Interviewer: The target is a winged helix-turn-helix transcriptional regulator from a Candidatus Woesearchaeota archaeon.

Target sequence: MKQKPYNQDNACMAASSYKDFFVNFANKTKMDIVAVLRKKPLCVNEIVEAIGEEQSKVSHSLKKLTKCKILEVKQEGKKRVYSLNHKTVLPILQIVEKHVHTYCAKDCPLKCDGCNKK

Starting minibinder: GEDERFERFGELFEKLLDELEEEVKSNNYSEDEVQFYFVMAFEMFMFALVFFDSFDEVEAFLEAFKEDAESKGRFSDKVVKLLEDFAREVFSG

Designer: Every structure and outcome here is a computed prediction; nothing has been measured.

Interviewer: The first step is F13T+E21A+F47N on the binder. Tell me plainly whether it helps or harms predicted binding.

Designer: It harms it badly. In the starting design, F13 on helix 1 rests against target F22 and A26, E21 forms a salt bridge with target K19, and F47 on helix 2 meets target Y103. The variant has no reliable placement. Losing aromatic surface and a charge pair together probably explains that, though no single swap can be blamed.

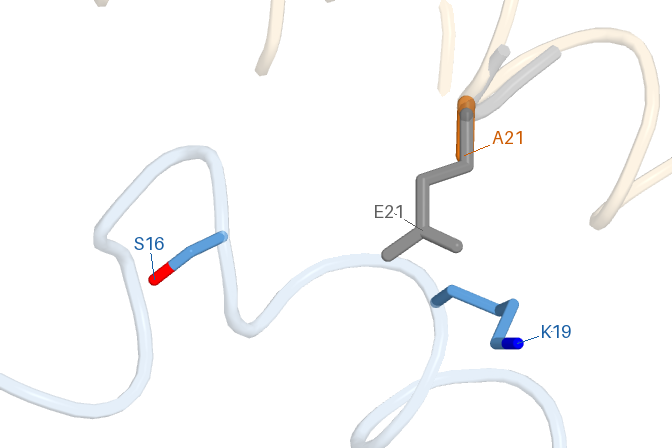
E21A overlaid on the earlier pose near target S16 and K19, with the old side chain gray, the new one orange and target residues blue. In every panel, a dashed line is a polar contact in that particular model; only those that persist from model to model count as bonds in the text.

Interviewer: Is the E14D variant predicted to bind more tightly than the starting design?

Designer: No, about as tightly, so it isn't kept. E14 on helix 1 lies against target V23 and A26. Aspartate, a carbon shorter, only grazes V23, and the binder shifts. That extra reach seems to matter little.

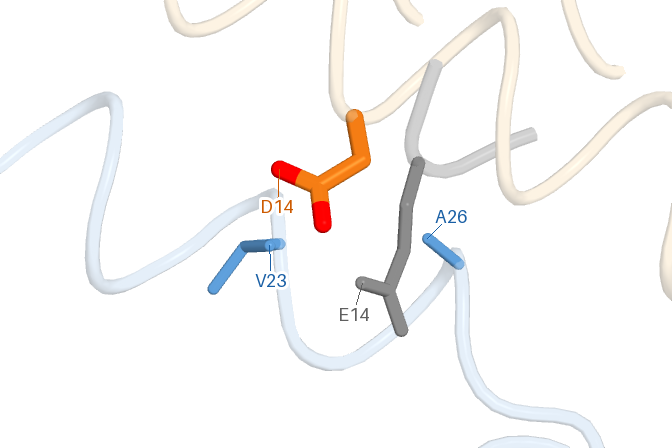
E14D beside target V23 and A26.

Interviewer: Claim: F6D makes a better binder. Agree or disagree?

Designer: Disagree; it is predicted to bind worse. The ring of F6, early in helix 1, sits among target A26, N27, K28 and M31. Aspartate merely brushes K28, and as the binder moves, its E14 leaves target A26 and its F47 leaves target Y103. An acid near a lysine apparently cannot replace the ring's packing.

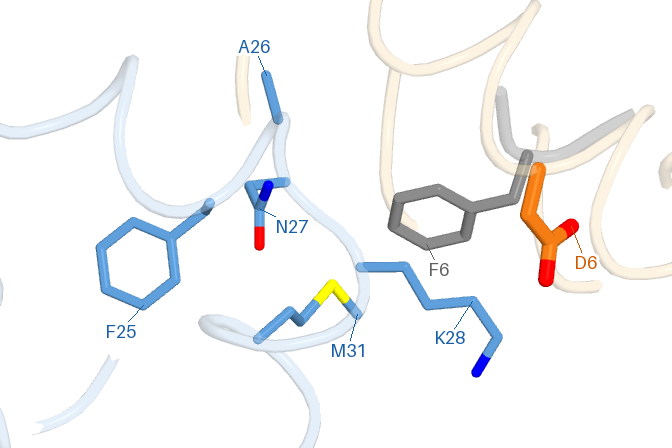
F6D with target F25, A26, N27, K28 and M31.

Interviewer: What's the binding verdict on E2A+G10S+Q35A?

Designer: Indifferent: no real predicted change, so the starting design stays. Binder position 2 has no lasting contact either way. S10 settles against target A26, which glycine hardly reached, while binder F13 loses that contact. On helix 2, A35 meets target Y18 as glutamine did, and F47 gains target V100. The gains and losses may cancel.

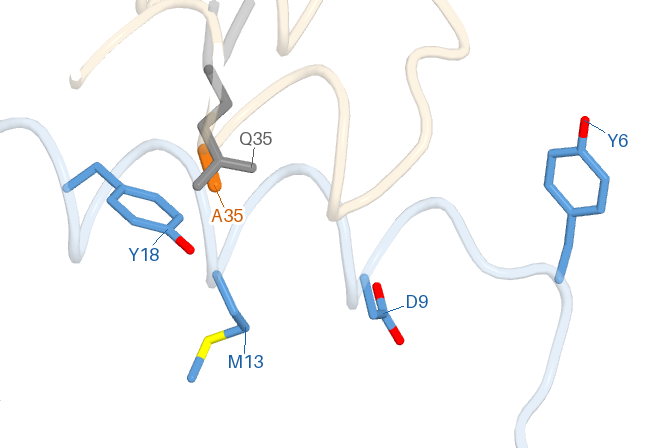
Q35A with target Y6, D9, M13 and Y18.

Interviewer: Does E43L+V50K+R88K help or harm?

Designer: It greatly harms predicted binding. On helix 2, L43 still touches target V96 and H99 but cannot make glutamate's hydrogen bond to H99. K50 gives up valine's contact with target C112, and position 88 on helix 4 stays out of the interface. The binder shifts, gaining target A15 and S16 but losing F47's contact with target Y103. The helix 2 swaps are the likelier causes.

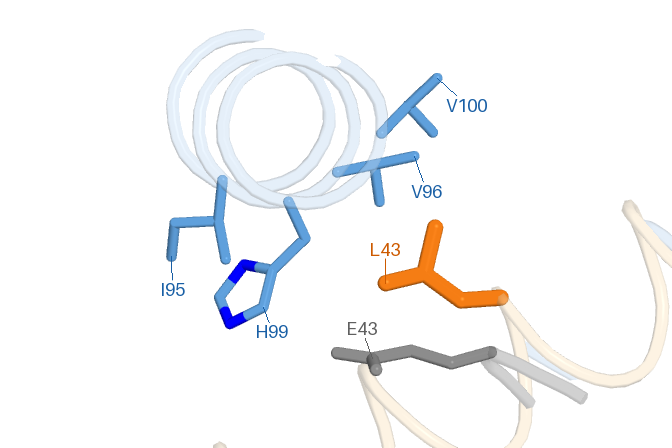
E43L with target I95, V96, H99 and V100.

Interviewer: Does F13N+V34H+Q35D bind more tightly than the best design so far?

Designer: No, far less tightly in the prediction. Binder F13 covers target F22 and A26, while V34 and Q35 lean on target Y18. After the swaps, no dependable bound arrangement emerges. Putting more polar groups against these aromatic residues plausibly costs hydrophobic packing.

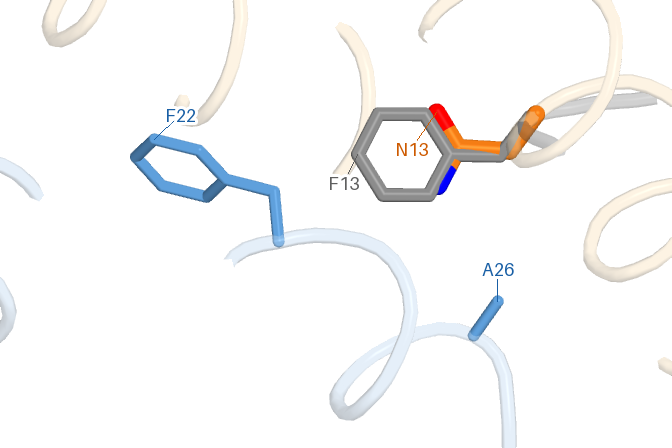
F13N overlaid on the earlier pose, with target F22 and A26.

Interviewer: Claim: F6Y+V39L+A60R is a better binder. Agree or disagree?

Designer: Agree, it is predicted to bind better, and all three swaps carry forward. Binder Y6 keeps a ring against target A26, K28 and M31 and adds a hydrogen bond to the backbone of target F25. L39 on helix 2 lightly touches target I92 and V96 as well as the F22 that valine grazed. R60 on helix 3, like the alanine before it, has no stable partner. The hydrogen bond is an attractive explanation, but this step doesn't isolate it.

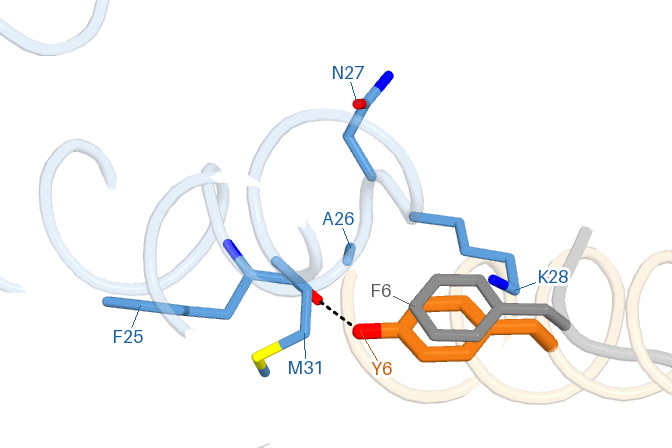
F6Y with target F25, A26, K28 and M31.

Interviewer: What's the verdict on Y6F+E43L+V58E?

Designer: Unfavorable: much weaker predicted binding. The swaps remove the groups that hydrogen bond from binder Y6 to the target's F25 backbone and from binder E43 to target H99. V58 on helix 3 has no regular target contact, though a charge there could disturb the binder's fold. The variant can't be placed reliably, so these remain guesses.

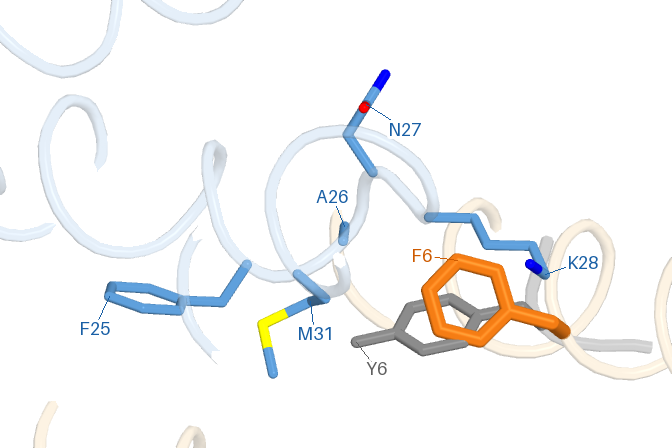
Y6F near target F25, A26, K28 and M31.

Interviewer: Tell me plainly whether Q35L+F38W+F42V helps or harms.

Designer: It harms modelled binding severely. All three sit on helix 2: Q35 hydrogen bonds to target Y18, F38 lies against target Y18, K19 and F22, and F42 nestles among target F22, F25, I92, L93 and V96. No convincing pose remains. Tryptophan may crowd one site while valine underfills the next.

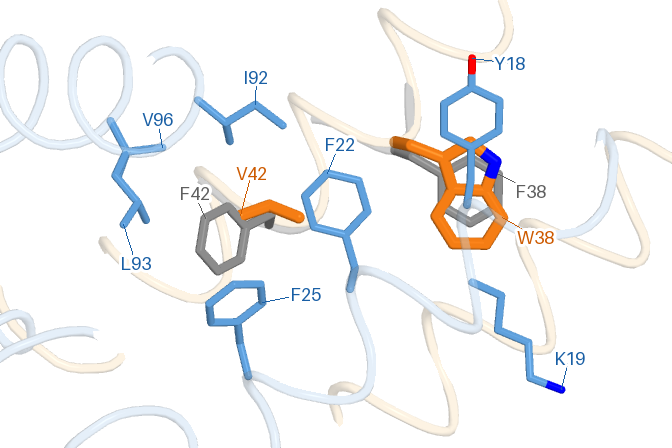
F38W and F42V overlaid on the earlier pose, with target Y18, K19, F22, F25, I92, L93 and V96.

Interviewer: Does Y6F+Q35G+F51Y bind more tightly than the best design so far?

Designer: No, it is expected to bind about as tightly, and isn't kept. F6 loses the bond to the target's F25 backbone, and G35 loses the bond to target Y18. Binder D3 also parts from target K28. However, Y51, in the loop after helix 2, gains hydrogen bonds to the backbone of target Y103 and C104. A gain could be masking a loss.

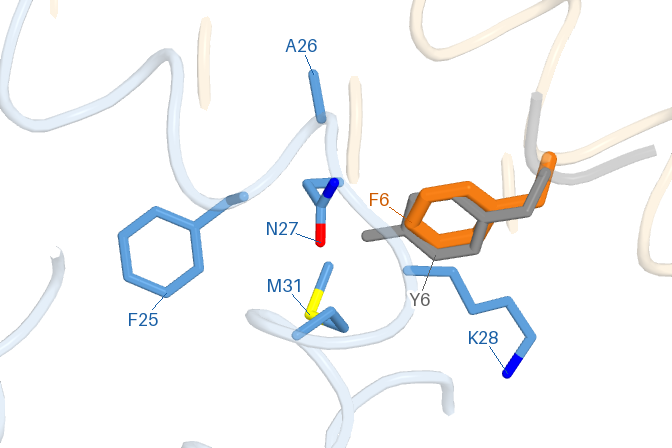
Y6F with target F25, A26, N27, K28 and M31.

Interviewer: Claim: F51Y alone makes a better binder. Agree or disagree?

Designer: Agree, predicted binding improves, and Y51 joins Y6, L39 and R60 in the best design so far. F51 touches target Y103 and C104, whereas tyrosine touches Y103 and K106. The binder resettles, bringing its L39 against target F22 and P91 and its F42 against target I95, while giving up some contact with target L93 and V96. The previous step's backbone bonds don't appear, so the benefit may come from the new seating and a ring whose polar tip suits a neighboring lysine.

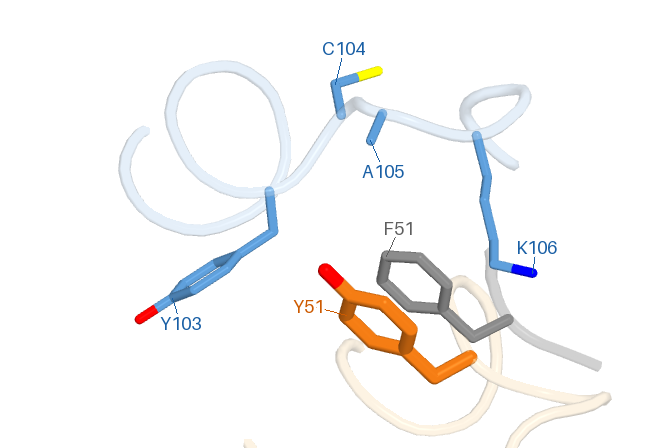
F51Y with target Y103, C104, A105 and K106.

Interviewer: What's the binding verdict on S54D?

Designer: Unfavorable: weaker predicted binding. Neither residue at this binder loop position holds on to the target. Elsewhere, binder E43 loses its salt bridge to target K98, F42 loses target I95, and Y51 loses target Y103, although other contacts form. The contacts don't explain how the swap causes this.

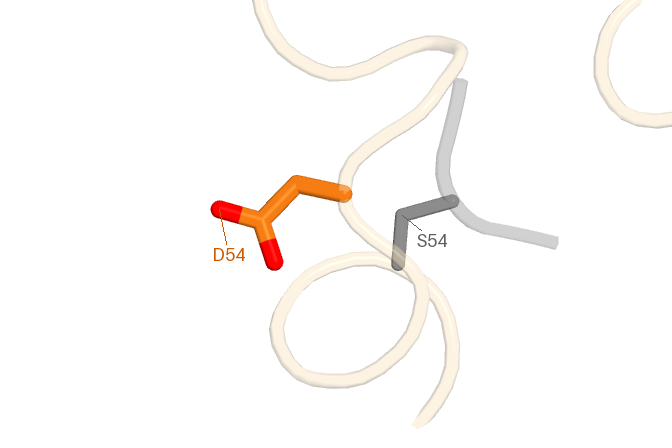
S54D with the old binder overlaid on the new pose and no target residue close enough to draw.

Interviewer: Does Y6F+E21A+E31P help or harm?

Designer: It harms predicted binding. F6 again lacks the backbone bond. Binder E21 has a salt bridge to target K19 and a hydrogen bond to target S17, and alanine can make neither. On helix 2, P31 drops glutamate's contact with the target's own Y6. The pose moves too, and any of these losses could contribute.

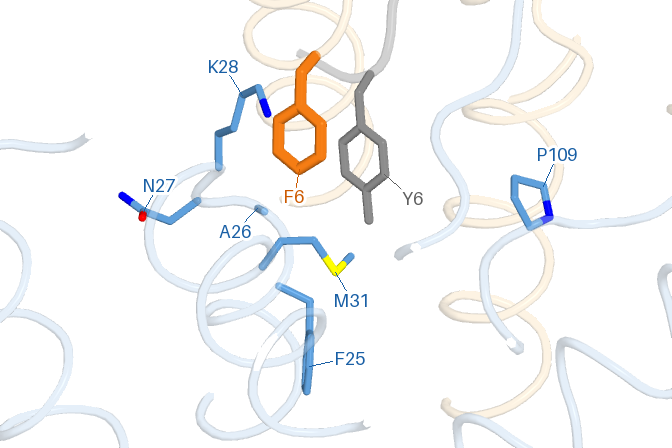
Y6F with target F25, A26, K28, M31 and P109.

Interviewer: Does G10S+K25I+V34S bind more tightly than the best design so far?

Designer: No, far less tightly, as modelled. S10 gains a hydrogen bond to the backbone of target A26, binder position 25 stays out of contact, and S34 still meets target Y18. Yet the binder shifts, its Y6 leaving target A26 and its L39 leaving target F22 and P91. Serine may be a poorer partner than valine for the Y18 ring, but the size of the drop is hard to explain.

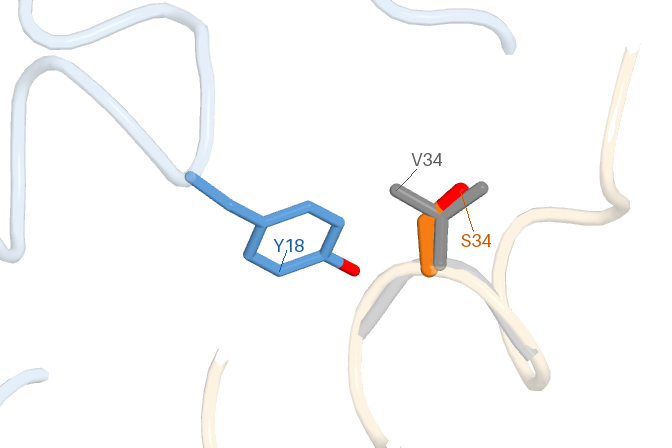
V34S beside target Y18, with the old binder overlaid on the new pose.

Interviewer: Claim: E43I is a better binder. Agree or disagree?

Designer: Disagree; its computed binding is worse. E43 lies along target I95 and pairs with target K98. Isoleucine instead meets target V96 and H99, and in the shifted pose binder F42 loses target I92 and I95. Glutamate seems useful because it offers both a carbon stem for packing and a charged tip. That also fits the poor results of both steps containing E43L.

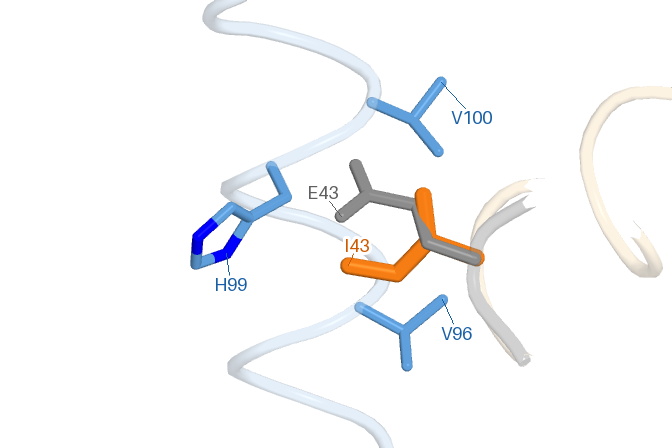
E43I with target V96, H99 and V100, the old binder overlaid on the new pose.

Interviewer: What's the verdict on Y6F by itself?

Designer: Unfavorable: binding is predicted to weaken. Phenylalanine still sits against target A26, K28 and M31, and also touches N27, but the hydrogen bond to the F25 backbone goes. So does binder D3's salt bridge to target K28. This isolates the hydroxyl, and suggests that losing it offset the benefit of F51Y when those swaps came together.

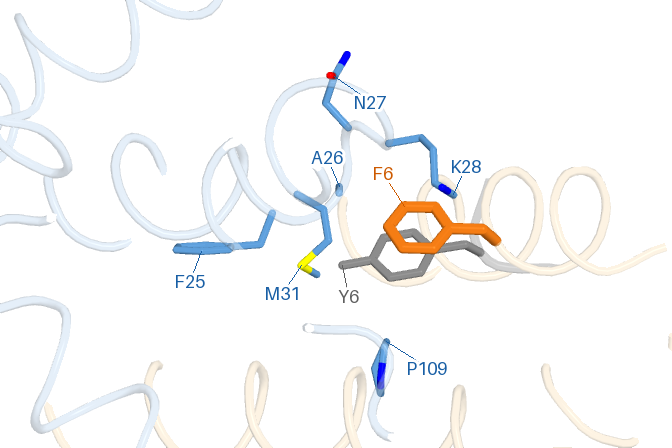
Y6F among target F25, A26, N27, K28, M31 and P109.

Interviewer: Tell me plainly whether F42Y helps or harms.

Designer: It harms predicted binding a great deal. F42 occupies a hydrophobic patch made of target F22, F25, I92 and I95. Tyrosine keeps the phenylalanines but trades the isoleucines for target V96, and the displaced binder loses its E43 salt bridge to target K98. The hydroxyl probably lacks both room and a polar partner here.

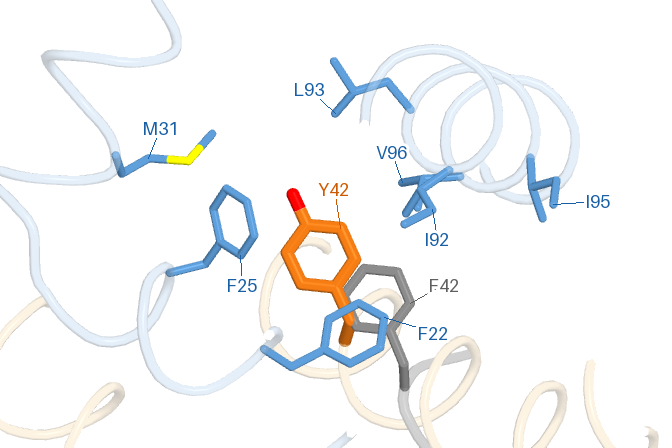
F42Y with target F22, F25, I92, I95 and V96.

Interviewer: Does L49I bind more tightly than the best design so far?

Designer: No, less tightly by prediction. L49, late in helix 2, reaches target P109, while isoleucine makes no lasting contact. The pose changes, and binder F42 and E43 both lose target I95. The side chains are equal in size, so isoleucine's branching nearer the backbone is the likely problem.

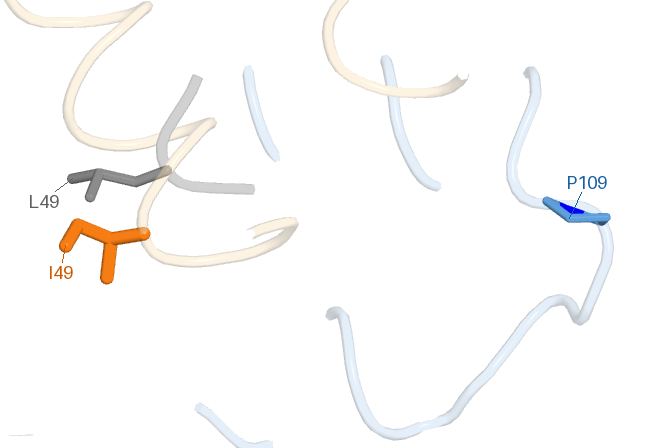
L49I beside target P109.

Interviewer: Claim: Y51H is a better binder. Agree or disagree?

Designer: Disagree; it's predicted to be about equal, so Y51 stays. Histidine keeps contact with target Y103 but not K106, while binder F52 picks up target D107 and M46 picks up target M31. Another ring with a polar group apparently serves, and touching K106 from here isn't essential.

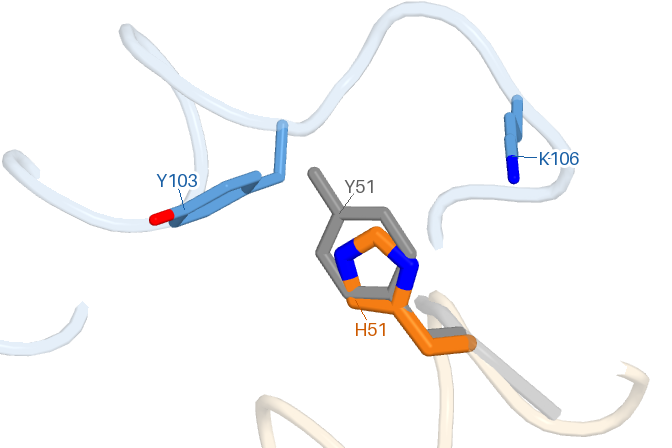
Y51H with target Y103 and K106.

Interviewer: Which design is best overall?

Designer: The one carrying F6Y+V39L+F51Y+A60R. It is predicted to bind far better than the start, with a confidently modelled interface.

Final sequence: GEDERYERFGELFEKLLDELEEEVKSNNYSEDEVQFYFLMAFEMFMFALVYFDSFDEVERFLEAFKEDAESKGRFSDKVVKLLEDFAREVFSG

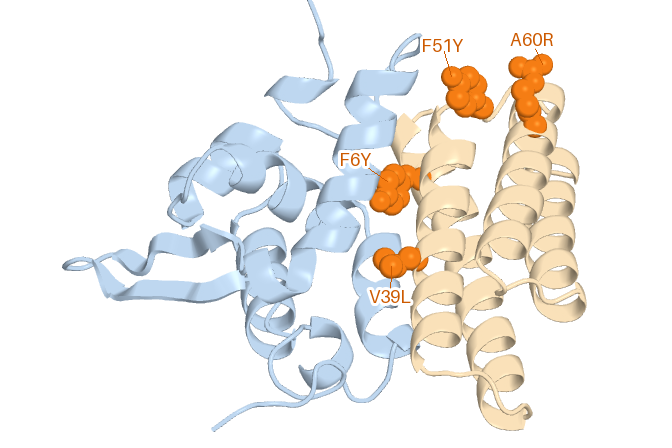
The whole final complex, with the target pale blue, the binder pale orange and side chains that differ from the start as orange spheres.

Interviewer: So what does this target want from a binder?

Designer: The predictions favor a hydrophobic center, with binder F13, L17, F38, L39 and F42 gathered around target F22. Position 42, which also meets target F25, I92 and I95, strongly prefers phenylalanine to tyrosine. Position 49 prefers leucine to isoleucine against target P109.

Around that center, they favor rings with polar groups: tyrosine at binder position 6, bonding to the target's F25 backbone, and tyrosine or histidine at 51, against target Y103. Binder acids pair with target lysines: D3 with K28, D18 and E21 with K19, E43 with K98, and D53 with K106. Of those, only E43 is tested alone, and the separate value of L39 and R60 is likewise unknown.

The predictions tolerate E14D, and Q35A in combination. They argue against aspartate at binder positions 6 or 54, a purely hydrophobic residue at 43, and combinations that strip the central aromatic rings.